# Designing a minibinder for an SseB N-terminal domain protein

The target is an SseB protein N-terminal domain-containing protein from the PVC group.

Target sequence: MLSSLLEKITGKDDLERVACKEDPQKLNVYLQTRRLLFPKRPRRMLDANEFTQEELLALLEEDARELASDERELWILDVDGQKRLPAFSSEKKLQTFAARVSQDLNKVFGAGYVEVLMSDVVQGADVDFIDLNLFSERSWEIGVR

Starting binder: MKNRRVYFYIVHVGRESSPNKIIVYALYEDDDGELRVKRVEFDADDDLESIAKALFELKEELQ

All structures and binding outcomes here are computational estimates, and none has been measured.

## The binder's helix and sheet

The starting binder is our first template, the best design so far on which mutations are made. It has no reliable placement on the target, so its contacts are unknown. Could the helix mutations A52W, L55W and K59R give it a tighter hold?

Prediction: No, a looser hold. Even with large aromatic side chains added, placement stays uncertain, leaving no contacts to explain the loss.

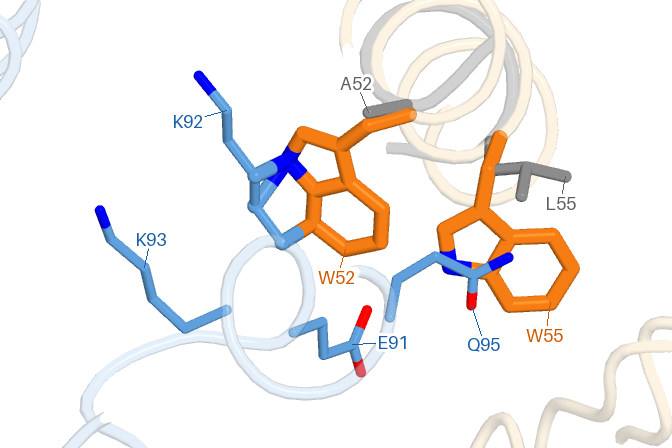
A52W and L55W near target E91, K92 and Q95, with the old binder laid onto the new pose (old side chains gray, new ones orange, target residues blue). Only one of the repeated predictions is pictured each time, with dashes for its possible hydrogen bonds; the text goes by what most predictions agree on, which may be fewer bonds.

Is the effect on affinity of R5D in a loop, F8W in the first strand and L27V in the second positive, negative, or null?

Prediction: Null. Reversing a charge, enlarging a ring and trimming a hydrophobic side chain leave the binding mode unresolved. The template stays.

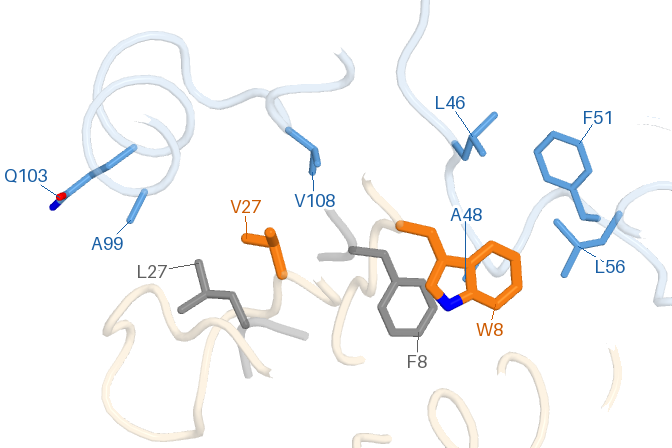
F8W and L27V, with target L46, F51, L56 and V108.

How does binding change with R4G in a loop, V11A in the first strand, and K53G and K59D in the helix?

Prediction: It erodes. Glycine may destabilize the helix, but there is no trustworthy interface to inspect.

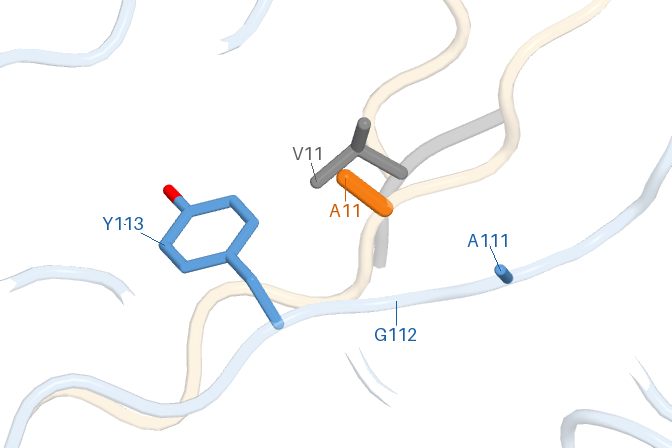
V11A beside target A111, G112 and Y113.

Do the sheet mutations Y7F, L27F and V37I, with F56Y in the helix, compromise binding?

Prediction: Yes, binding is compromised. These fairly conservative swaps yield no dependable pose, so the cause is unclear.

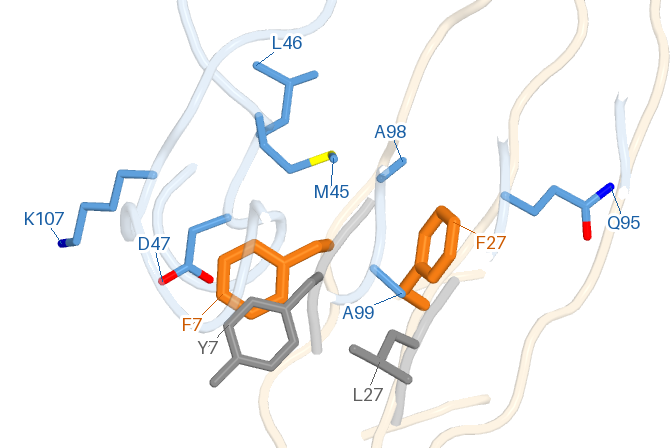
Y7F and L27F, with target M45, L46, D47 and Q95.

## The first strand

Could Y7F and Y9R in this strand, with R5K and S17N in loops, give the binder a tighter hold?

Prediction: No, a looser hold. The complex is again too uncertain to say why, and the starting binder remains the template.

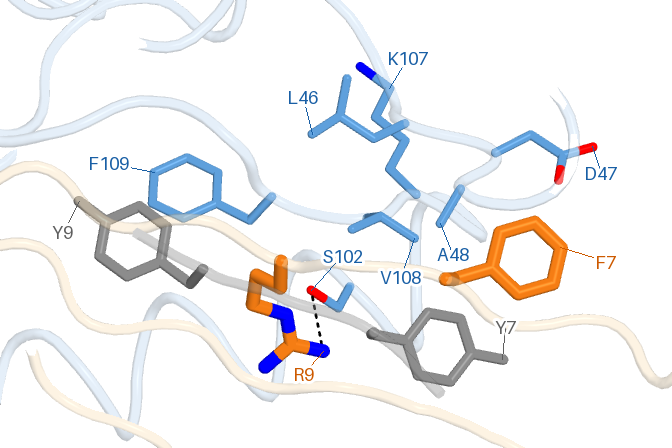
Y9R and Y7F, with target L46, D47, V108 and F109.

F8W, H12W and G14E change alternate positions, which share a face of the strand. Is their effect on affinity positive, negative, or null?

Prediction: Positive, and this design becomes the template. A defined interface appears. Binder W8 rests against target L46, A48 and L56, and binder W12 against target D63, A64 and L67. Binder E14 forms a salt bridge with target K40 and touches target L67 and V114.

The strand's backbone also hydrogen-bonds to the backbones of target L46, Y113 and E115. Broad rings and a matched charge plausibly hold this pairing in register. No single mutation can take the credit, and F8W brings no predicted gain in its earlier combination.

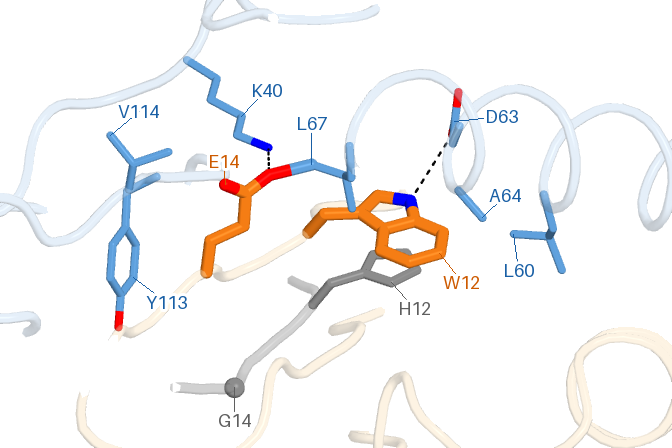
H12W and G14E among target K40, D63, L67 and Y113.

Binder Y9 lies against target M45 and F109. How does Y9N change binding?

Prediction: It boosts binding and joins the template. Binder N9 keeps both neighbors and adds a hydrogen bond to the backbone of target G110. Its short amide probably satisfies a backbone group that the long ring cannot.

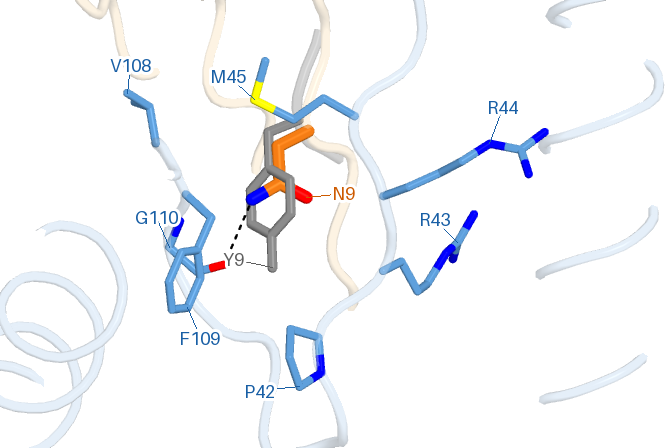
Y9N with target M45, F109 and G110.

Binder R5 and E14 form salt bridges with target D47 and K40, respectively. Binder W8 touches target A48 and L56, and binder K59 also meets A48. Do R5H, W8I, E14V and K59Y compromise binding?

Prediction: Yes, severely. Binder H5 hydrogen-bonds to target D47, and binder Y59 touches target A48 and N49, but both salt bridges vanish. Binder I8 falls short of target L56, while binder V14 loses target V114 and the backbone bond to target Y113. Weaker anchoring along the strand is a likely cause.

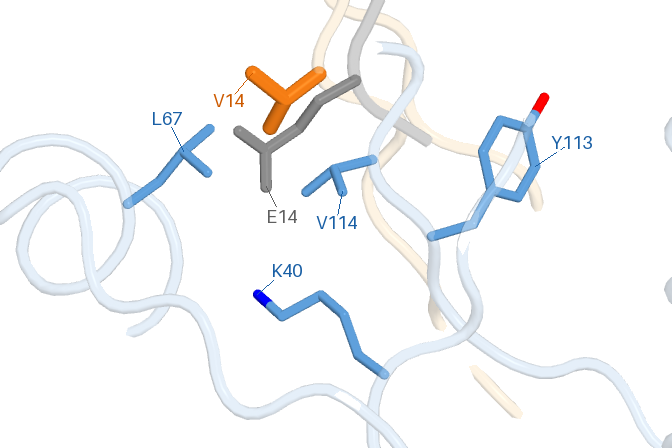
E14V with target K40, L67, Y113 and V114.

## The helix and the neighboring strands

Binder R4 only grazes target N49. In the helix, binder L48 meets target L60 and E61, and binder E49 meets target L57. Could R4K, L48Y and E49R tighten the hold?

Prediction: No, the hold stays similar, and the template is unchanged. Binder Y48 additionally reaches target A64, and binder R49 gains a salt bridge to target E54, while binder W12 loses a hydrogen bond to target D63. The gains and the loss may cancel.

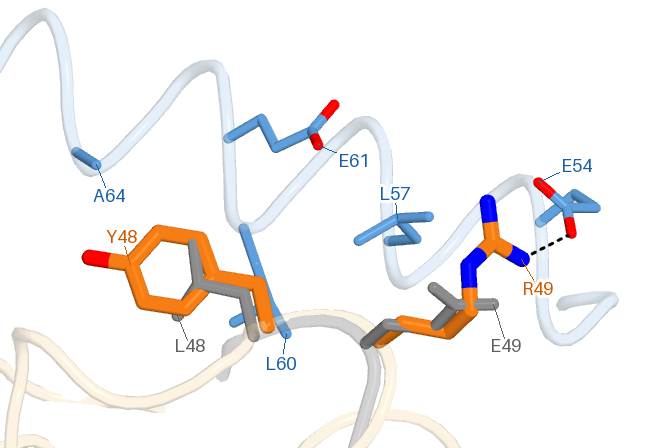
L48Y and E49R facing target E54, L57, L60 and A64.

Binder N9, W12 and R15 hydrogen-bond to target G110, D63 and Y113, respectively, and binder Y25 lies against target G110. Is the effect of N9M, W12Y, R15Y and Y25L on affinity positive, negative, or null?

Prediction: Strongly negative. The binder can no longer be placed reliably. Losing the amide at position 9 and the indole at 12 may matter, though neither change is tested alone.

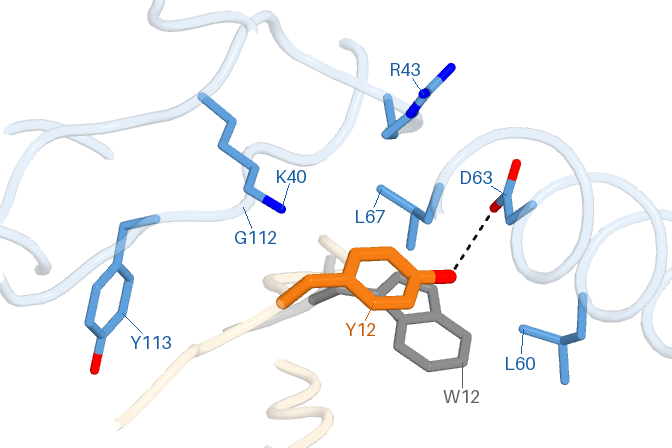
W12Y with target L60, D63, L67 and Y113.

Binder Y7 touches target M45, L46 and D47, while binder W12 and E14 both meet target L67 and pair with the target backbone. How do Y7F, W12H and E14P change binding?

Prediction: They erode it sharply, and the pose becomes uncertain. Proline lacks the backbone NH used in strand pairing, and histidine covers less surface than tryptophan, so either could contribute.

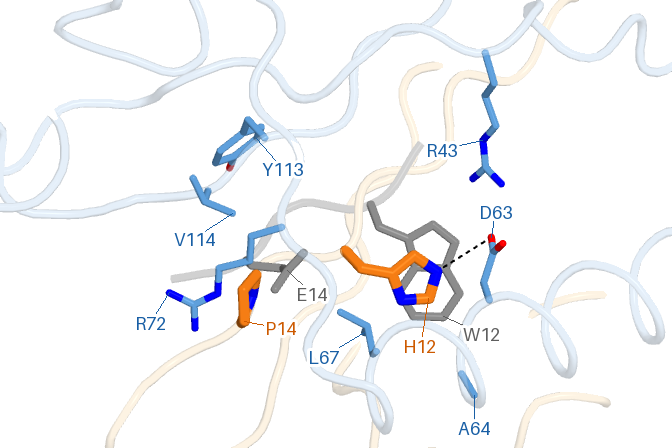
W12H and E14P with target D63, L67, Y113 and V114.

Binder V11 sits against target A111 and G112. Does V11N compromise binding?

Prediction: No, binding is intact but no better, so the template keeps V11. Binder N11 adds contact with target G110 and a hydrogen bond to the backbone of target G112, and binder N9 gains one to the backbone of target R43. These bonds may only repay the cost of stripping water from the amide.

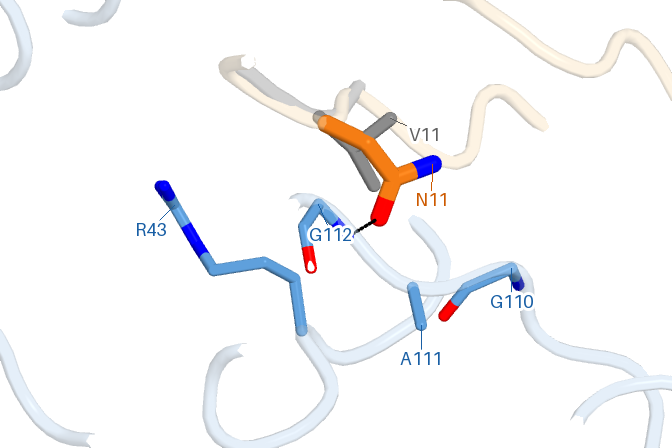
V11N with target R43, G110, A111 and G112.

## The loops and the helix face

Binder R5 pairs with target D47. Binder L48 touches target L60 and E61, binder E49 touches target L57, and binder K53 brushes target Q53. Could R5V, L48R, E49L and K53S give a tighter hold?

Prediction: No, a far looser hold, with no dependable placement. Removing a salt bridge and setting a charge beside hydrophobic target L60 are both possible causes.

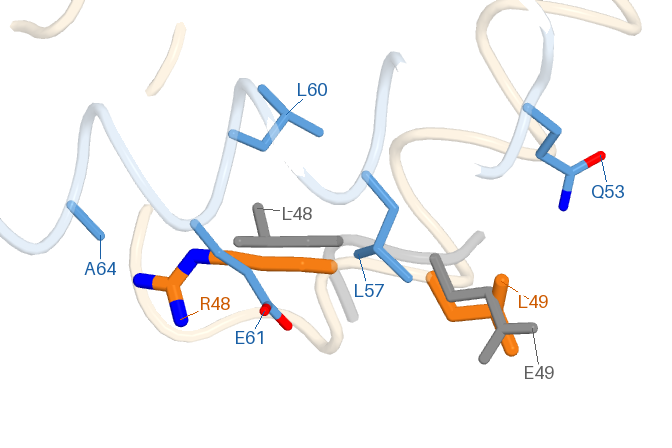
L48R and E49L facing target L57, L60 and E61.

In a loop, binder E16 forms a salt bridge with target R35 and touches target V116, but lies near the like charge of target D120. Is the effect of E16L on affinity positive, negative, or null?

Prediction: Negative. Binder L16 makes only glancing contact with target E115, V116, L117 and D120. The salt bridge and packing seem to be worth more than any relief from repulsion.

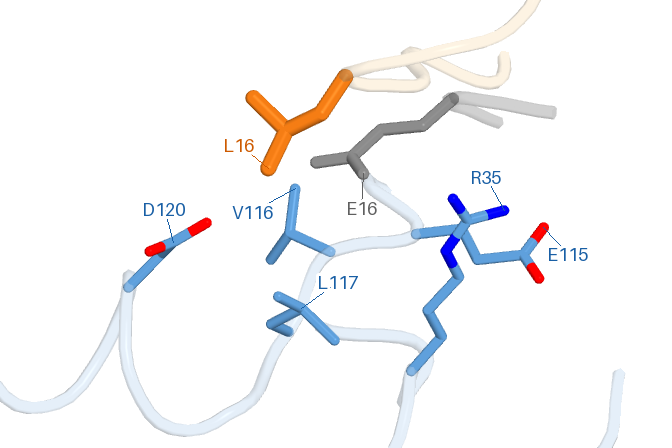
E16L with target R35, V116 and D120.

In the helix, binder A52 nestles against target L56 and L57. How does A52F change binding?

Prediction: It erodes binding greatly, and the binder loses its defined position. The helices probably approach too closely here to admit a phenyl ring.

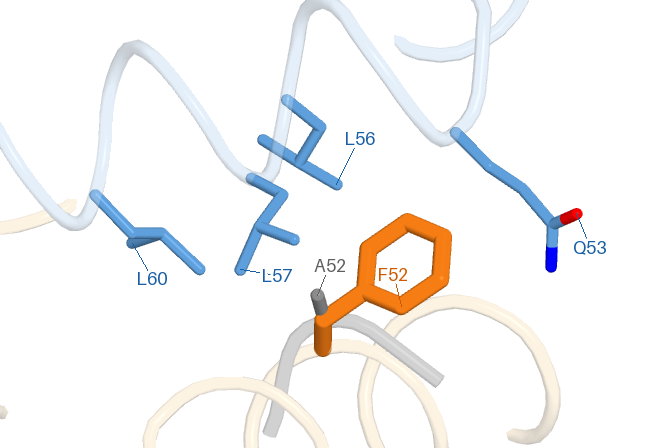
A52F facing target Q53, L56, L57 and L60.

Binder V11 touches target A111 and G112, and binder R15 hydrogen-bonds to target Y113 and touches target E115. Binder L35 has no lasting target contact, while binder F56 lies against target F51, T52, Q53 and L56. Do V11N, R15L, L35E and F56M compromise binding?

Prediction: They don't; they strengthen it, and all four enter the template. Binder N11 and N9 again bond to the backbones of target G112 and R43. Binder L15 keeps only target E115, and binder E35 stays off the interface.

Binder M56 retains target T52 and Q53, while binder W8 now reaches target F51 and binder P19 meets target L67. Flexible methionine may give the tryptophan room to settle. V11N alone is predicted to be neutral, so the other mutations probably contribute, but their shares are unknown.

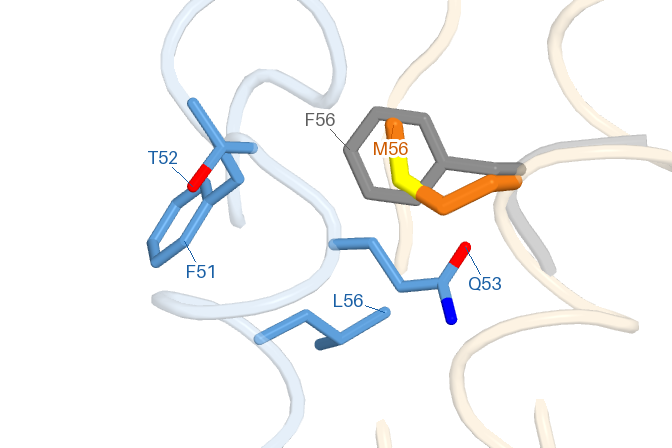
F56M with target F51, T52, Q53 and L56.

## The whole interface

This last design is the best overall and is predicted to bind far better than the start. It carries F8W, Y9N, V11N, H12W, G14E, R15L, L35E and F56M.

Final binder: MKNRRVYWNINWVELESSPNKIIVYALYEDDDGEERVKRVEFDADDDLESIAKALMELKEELQ

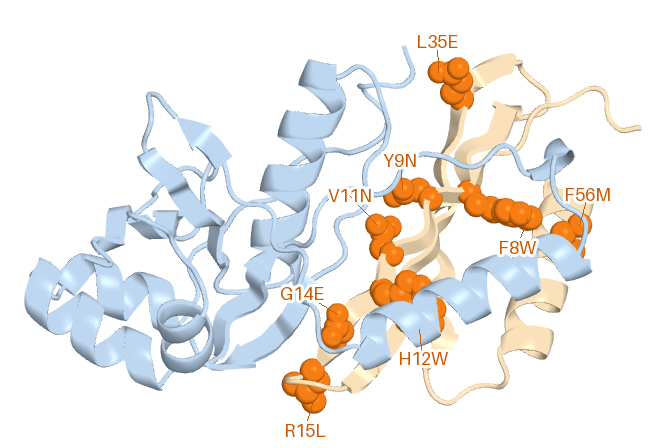
The final complex, with the target pale blue, the binder pale orange and side chains that differ from the start as orange spheres.

The predictions favor a binder whose first strand pairs with the target backbone at L46, Y113 and E115. Along that strand they favor tryptophans at 8 and 12, covering the hydrophobic surfaces around target L56 and L67, and a short amide at 9 that bonds to the target backbone. Glutamates at 14 and 16 match target K40 and R35. Single mutations support the choices at 9 and 16, while those at 8, 12 and 14 rest on combined changes.

On the binder's helix, the predictions favor a small residue at 52, against target L56 and L57. Leucine or tyrosine appears acceptable at 48, as does methionine at 56. They disfavor a bulky ring at 52, a hydrophobic replacement at 16, and combinations that shrink the tryptophans, put valine or proline at 14, or bring arginine to 48.